Side-chain replacements in a minibinder against a CBS domain-containing protein

The target was a CBS domain-containing protein from the Terrabacteria group.

Target sequence: MDARDVMTREPVTLGPGATLGEAATLMRQEDCGSIPIVEDGRLVGIVTDRDIVIRAVAAGKDPRSTPVSDVMSADPVCIEPGTSLDEAQELMAERQVRRLPVVEDGKLVGILVIGQVARREPDEEQTGETLKEISQPKSGRGSHARG

Starting binder: SSASSELREAWEELLITLAQNFADRVEGEEDAEEEKEDFFEELVEAATKAFPDPEERQRFRDALERVLFGR

The two are predicted to dock like this:
């Protein structure tokens, strides 16, 4: 199975000029902690609630006018629609992330969340191993484990 | 000053919104309390820069405890 088989299509996004306030409102509306940042259809970053809290204070600016590009992670790890779920799960564990943007030719086409993988995959053994790997703090641990 | 007050109100609104959203998102999860404590510490650290007045920081801290922990 590939990312395109389970991913959320048409994920909610913001542009890099959206404000921190708009990002927080959207996170509440979508019940999420991260928003892909897209410019002309291309993924240019991800902003998280933690990015806002940790980085916005250092910026010392008005959050009603400060753009998300000031605090976002500008080189987010992402995958392609053809990326296998095994590879995606290993990457989630390695990078300690629960969400992966799915990008095709630089354009955002979906988002893969760890909970969707657990609910959509009938292979309980593989899903259980992925959750255990995410909970372990060591990077690179998932490189050769096959489930 | 009123400009400084408006900035502090904007930060309070933002940080409380993020805290409320976080609490709602993690509600019922097994690690929710640990995640909330971790986020609470980050929010309090942010507040030390957004609210230089100790009384405002304490009021904000009390609001965060209500939002995240129901206290």
């Amino acid at each position: 199975m590939d990312a395109r088989d389970v991913m959320t299509r048409e994920p909610v996004t913001l542009g890099p000029g959206a404000t921190l306030g708009e990002a927080a409102t959207l996170m509440r509306q979508e019940d999420c902690g991260s928003i892909p940042i897209v410019e002309d259809g291309r993924l240019v970053g991800i902003v998280t609630d933690r990015d806002i809290v940790i980085r916005a204070v250092a910026a010392g600016k008005d959050p009603r006018s400060t753009p998300v590009s000031d605090v976002m992670s500008a080189d987010p790890v992402c995958i392609e629609p053809g990326t296998s779920l095994d590879e995606a799960q290993e990457l989630m564990a390695e990078r300690q992330v629960r969400r992966l943007p799915v990008v095709e030719d630089g354009k955002l086409v979906g988002i893969l969340v760890i909970g969707q993988v657990a609910r959509r995959e009938p292979d309980e053994e593989q899903t259980g191993e992925t959750l255990k790997e995410i909970s372990q703090p060591k990077s690179g641990r998932g490189s050769h484990a096959r489930g | 000053s009123s400009a400084s007050s408006e900035l502090r109100e904007a930060w309070e609104e933002l940080l409380i919104t993020l805290a409320q959203n976080f609490a709602d998102r993690v509600e019922g999860e097994e690690d929710a309390e640990e995640e909330k404590e971790d986020f609470f510490e980050e929010l309090v650290e942010a507040a030390t820069k957004a609210f230089p007045d100790p009384e405002e920081r304490q009021r904000f801290r009390d609001a965060l405890e209500r939002v995240l922990f129901g206290r």

All structures and changes in binding described here were computed, and none was checked by experiment.

1. Leu43→Asp, in the binder's second helix, was predicted to bind far worse than the starting design, which served as the reference. Leucine had rested against target Val53, whereas aspartate formed a salt bridge with target Arg50. Binder Phe39 also lost target Asp49 and Val53. The new charge pair apparently could not repay the lost hydrophobic packing.

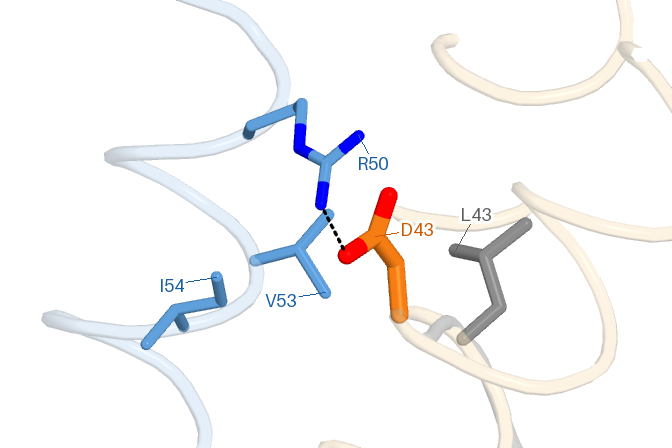
Leu43→Asp, with the old side chain gray, the new one orange, and target Arg50, Val53 and Ile54 blue. These views use one predicted model apiece and draw its polar contacts as dashes; some don't hold up in repeat predictions, and the text doesn't count them.

2. Leu14→Glu, Leu43→Asp and Lys49→Arg together ranked far lower. No reliable pose emerged, so the new contacts were unknown. Binder Leu14, in the first helix, had sat among target Leu20, Ile52 and Pro63, probably a poor home for a carboxylate, though Leu43→Asp had already been damaging alone.

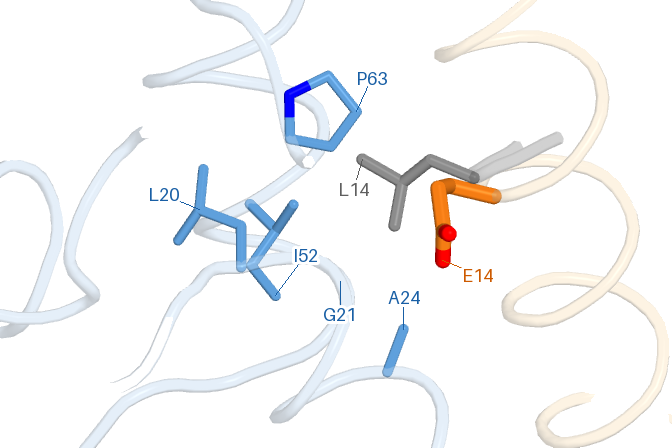
Leu14→Glu beside target Leu20, Ile52 and Pro63.

3. Glu6→Leu, Leu14→Thr and Ala46→Pro underperformed badly in silico. The smaller, more polar threonine kept target Pro63 but lost Leu20 and Ile52. Proline only grazed target Val57, where alanine had packed, and may have distorted the second helix because it lacks a backbone NH. Either effect could have contributed.

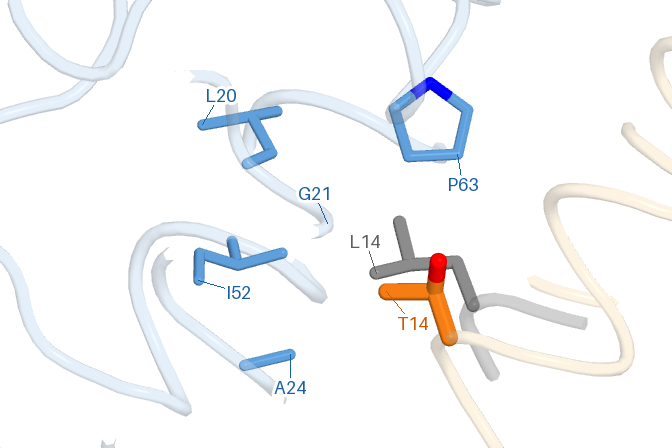
Leu14→Thr with target Leu20, Ile52 and Pro63.

4. With Glu6→Trp, Ala10→Tyr and Arg25→Asn, all in the first helix, predicted binding was much weaker. Asparagine preserved arginine's hydrogen bond to the backbone of target Cys32 but not its salt bridge to target Asp49. The new tryptophan reached target Lys61, tyrosine kept alanine's partners, and the pose shifted. The missing charge and the added bulk were both plausible causes.

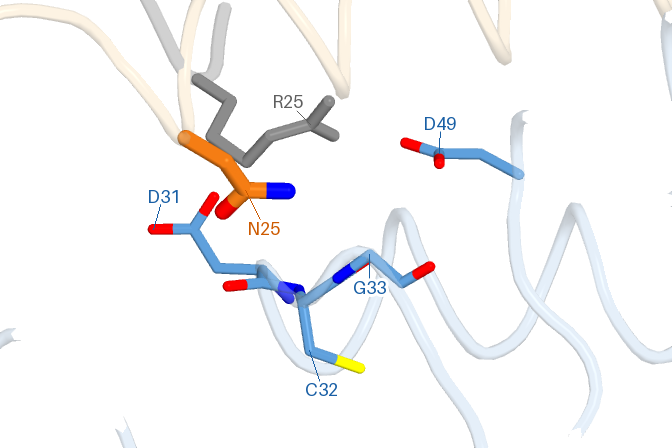
Arg25→Asn near target Asp31, Cys32 and Asp49.

5. Ala10→Val, Leu18→Arg and Asp38→Ile were predicted to destabilize the complex severely. The variant could not be placed with confidence. Binder Leu18, in the first helix, had contacted target Ala24 and Ile52, a nonpolar patch likely to resist a long, charged side chain.

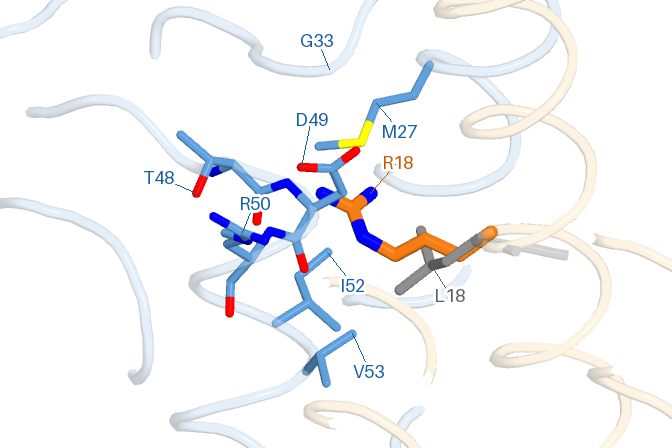
Leu18→Arg overlaid on the reference pose, with target Met27, Asp49, Ile52 and Val53.

6. The variant carrying Ala10→Arg, Leu15→Tyr and Leu18→Phe ranked far lower. Yet all three gained contacts: tyrosine with target Val53 and Val57, phenylalanine with target Asp49 and Val53, and arginine through a salt bridge to target Asp62. Arginine also approached the like charge of target Arg64, and binder Phe39 lost target Asp49. Repulsion or aromatic crowding may have outweighed the gains.

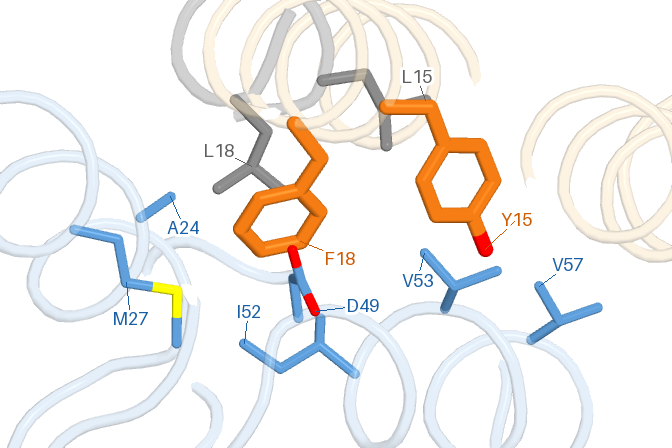
Leu18→Phe and Leu15→Tyr among target Ala24, Asp49, Ile52, Val53 and Val57.

7. Asn21→Leu, Phe22→Val and Glu42→Trp were predicted to bind much worse, and gave no trustworthy pose. Binder Asn21 had hydrogen-bonded to the target backbone at Met27 and Cys32, which a leucine side chain cannot do. The other two positions had made only glancing contact, but their changes in size could also have mattered.

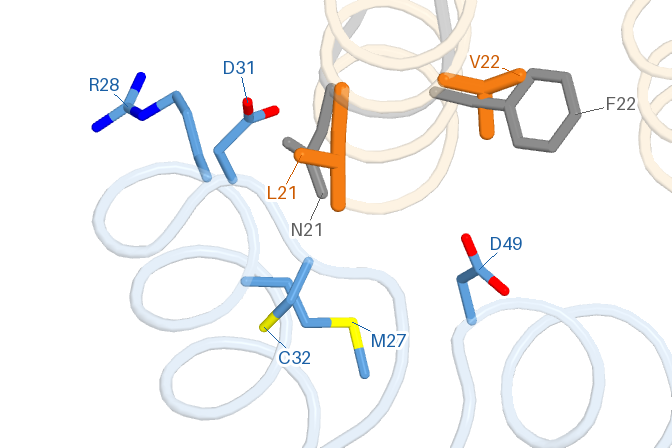
Asn21→Leu and Phe22→Val on the reference pose, with target Met27, Arg28, Cys32 and Asp49.

8. Leu7→Lys, Asn21→Ser and Ala47→Ile left predicted binding about the same and were not kept. Serine retained the hydrogen bond to the backbone of target Met27, though not Cys32, suggesting that a small polar residue could serve here. Lysine exchanged leucine's contact with target Asp62 for a hydrogen bond to the backbone of target Gly60, and isoleucine merely brushed target Val57.

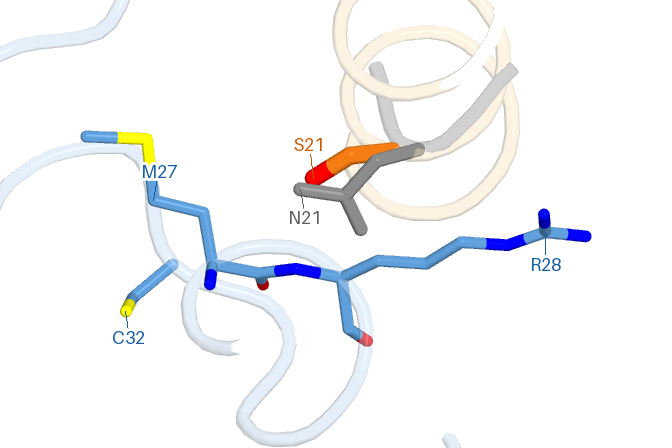
Asn21→Ser beside target Met27, Arg28 and Cys32.

9. Leu18→Ala, Phe39→Met and Lys49→Ile greatly underperformed in silico, with no dependable placement. Alanine was probably too short to fill leucine's space against target Ala24 and Ile52. Methionine also replaced a second-helix ring that had covered target Asp49, Arg50 and Val53, so both helices may have lost support.

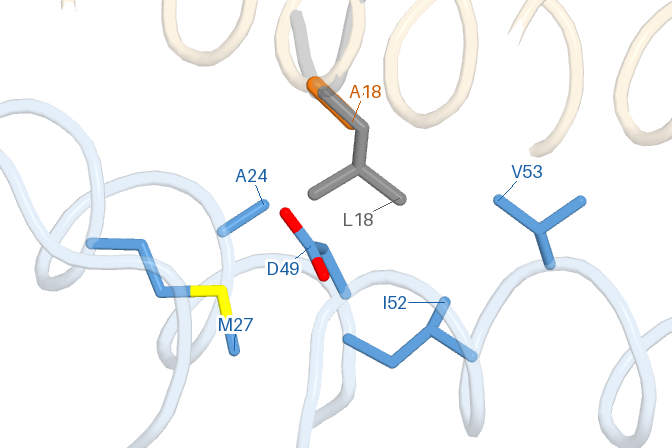
Leu18→Ala on the reference pose, with target Ala24, Ile52 and Val53.

10. Glu6→Ala, Glu42→Asp and Arg66→His were predicted to bind better, and this variant became the reference. Binder Glu42 had only skimmed the target, but the shorter aspartate formed a salt bridge with target Arg50 and lay against Ile54. Binder Glu29 also gained a salt bridge to target Arg146. Positions 6 and 66 made little or no contact, so Asp42 was the likeliest contributor, although it was not tested alone.

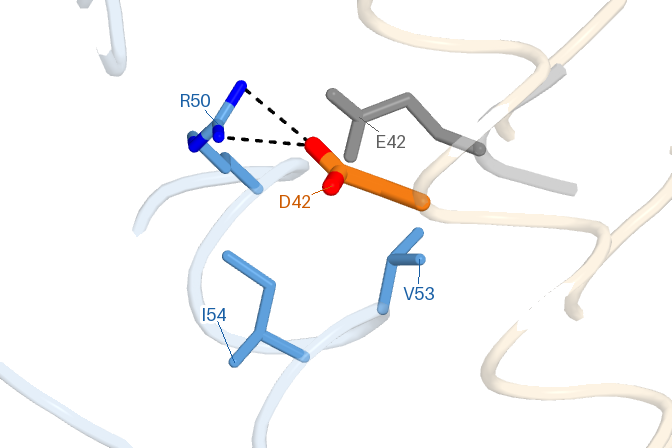
Glu42→Asp with target Arg50, Val53 and Ile54.

11. Leu7→Gln, Glu29→Arg and Lys49→Val ranked higher and were carried forward into a new reference. Valine settled against target Val57, which lysine had hardly reached, and glutamine kept leucine's contact with target Asp62. In the binder's loop, arginine gave up salt bridges to target Arg98 and Arg146 and put a like charge near Arg98. Better nonpolar packing may have compensated, but the contacts did not clearly explain the gain.

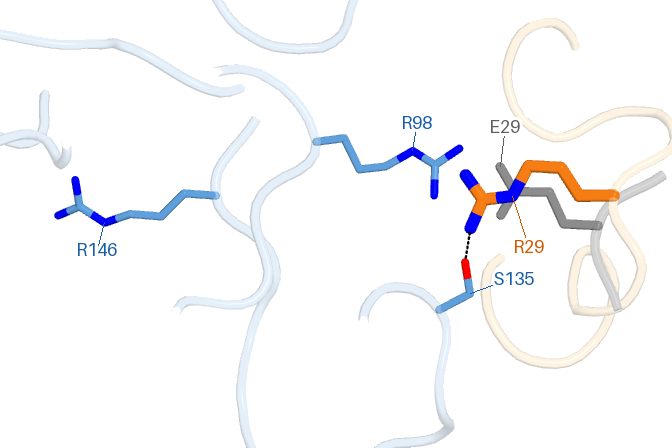
Glu29→Arg near target Arg98, Ser135 and Arg146.

12. Leu14→Val alone made no appreciable difference in silico, so the reference stood. Leucine had touched target Leu20, while valine touched target Pro63, and binder Trp11 traded target Leu20 for Ile52. This patch seemed able to accommodate a smaller side chain that remained hydrophobic.

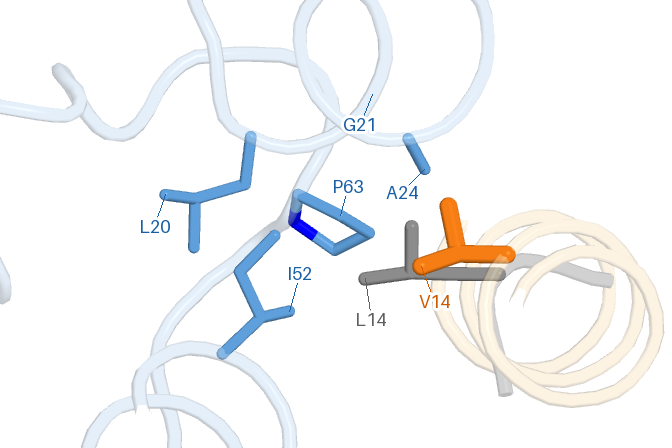
Leu14→Val beside target Leu20, Ile52 and Pro63.

13. For Ala10→Val, Asn21→Gln and Leu43→Thr, predicted binding was far weaker. The longer glutamine stayed against target Arg28 but lost the hydrogen bond that asparagine made in this reference to the backbone of target Ala24. Threonine still met target Val53, with less nonpolar surface to offer, and valine kept alanine's partners. Positions 21 and 43 were thus the likelier culprits.

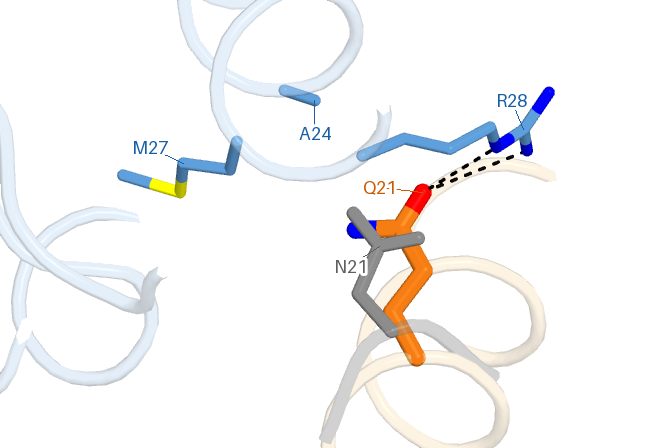
Asn21→Gln with target Ala24, Met27 and Arg28.

14. Arg29→Ala, Glu35→Lys and Asp38→Leu ranked about level with the reference and were not adopted. Alanine removed the like charge near target Arg98, and the two acids had only grazed target Arg50 and the stretch around Ser135. The pose shifted and none of the new side chains held a steady contact, suggesting that these positions were peripheral.

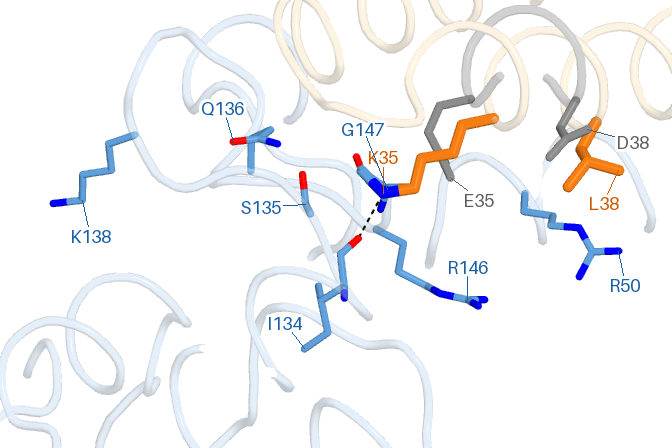
Glu35→Lys and Asp38→Leu with target Arg50, Ser135 and Lys138.

15. Glu12→Ala, Leu14→Val and Glu35→Arg were predicted to bind about as well as the reference, which was retained. Position 14 again swapped target Leu20 for Pro63. Position 12 had no lasting contact before or after, and position 35 lost only faint ones, consistent with minor roles for both.

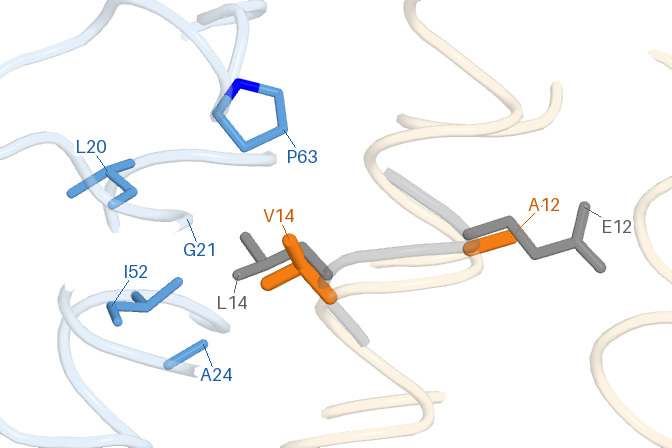
Leu14→Val and Glu12→Ala with target Leu20, Ile52 and Pro63.

16. Trp11→Asn, in the first helix, outperformed the reference in silico and took its place. Tryptophan had contacted target Leu20, Ala56, Val57, Lys61 and Pro63 and hydrogen-bonded to the Lys61 backbone. Asparagine kept only Val57 and Pro63. Meanwhile binder Leu14 gained target Ile52, binder Thr17 gained target Ala24, and binder Ala46 gained target Ala58. Removing the large ring may have let the helices seat better, since the direct contacts alone would not explain the result.

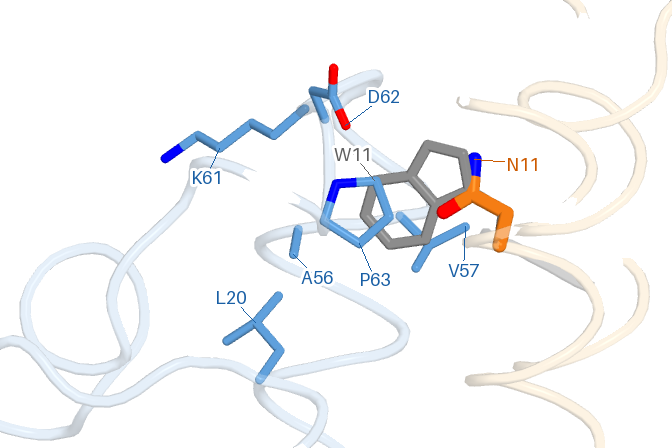
Trp11→Asn among target Leu20, Ala56, Val57, Lys61 and Pro63.

17. Leu14→Val, now alongside Asn11, left the ranking essentially unchanged, and leucine stayed. Valine gave up target Leu20 and Ile52 for Pro63. Tolerance of valine therefore did not appear to depend on the neighboring tryptophan.

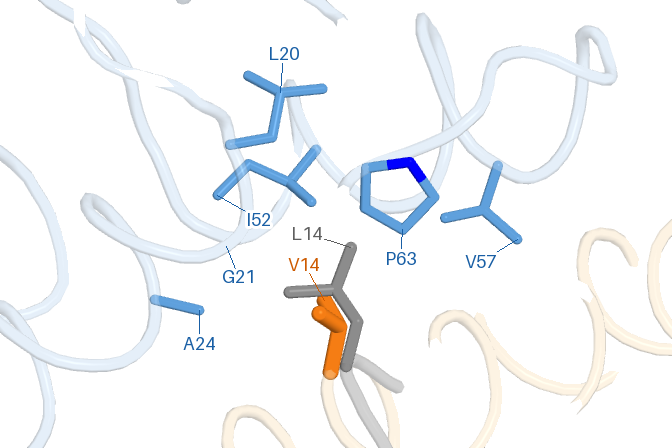
Leu14→Val near target Leu20, Ile52, Val57 and Pro63.

18. Leu18→Lys, Phe22→Tyr and Glu35→Gln were predicted to destabilize the complex greatly, and no credible pose was found. Binder Leu18 had nestled against target Ala24, Asp49 and Ile52, while the other two residues made only marginal contact. Burying a charge there was a likely penalty, even with target Asp49 nearby.

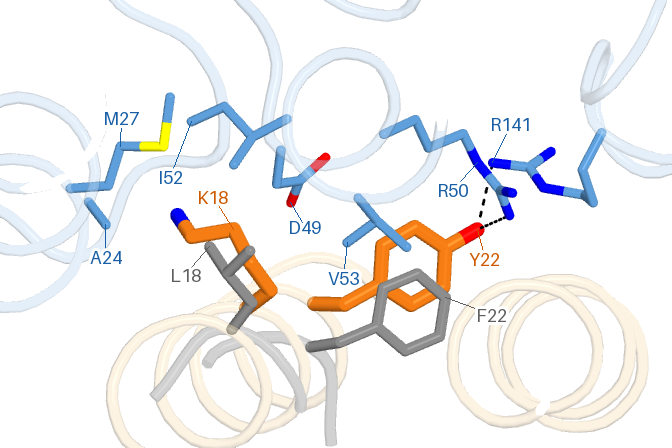
Leu18→Lys and Phe22→Tyr with target Ala24, Asp49, Arg50 and Ile52.

The best design overall was variant 16, which ranked far higher than the start and had a confidently predicted interface. It carried Glu6→Ala, Leu7→Gln, Trp11→Asn, Glu29→Arg, Glu42→Asp, Lys49→Val and Arg66→His.

Final binder: SSASSAQREANEELLITLAQNFADRVEGREDAEEEKEDFFEDLVEAATVAFPDPEERQRFRDALEHVLFGR

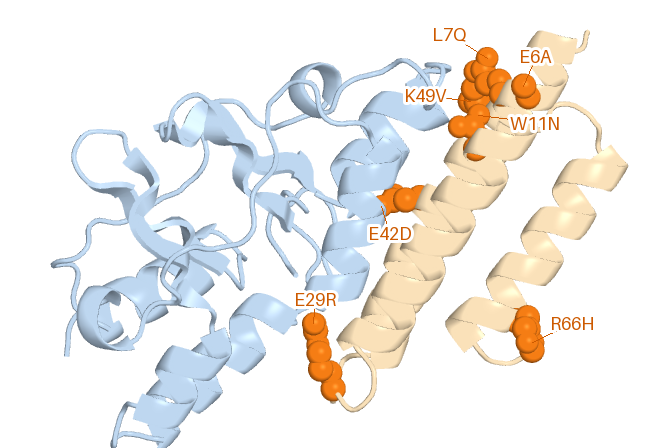
The final complex, with the target pale blue, the binder pale orange, and side chains that differ from the start as orange spheres.

The predictions favored a binder that covers target Leu20, Ala24, Ile52, Val53 and Val57 with well-fitted nonpolar side chains: leucine at 18 and 43, leucine or valine at 14, phenylalanine at 39 and alanine at 46, perhaps helped by valine at 49. Around this core, they favored asparagine or serine at 21 to bond with the target backbone, arginine at 25 to pair with target Asp49, and aspartate at 42 to pair with target Arg50. At 11, asparagine was preferred to tryptophan despite touching less of the target.

The clearest thing to avoid was aspartate at 43. Charged or polar residues at 14, charged, tiny or aromatic ones at 18, and proline at 46 also looked unfavorable, although these, like most of the preferences above, were inferred from variants with several replacements.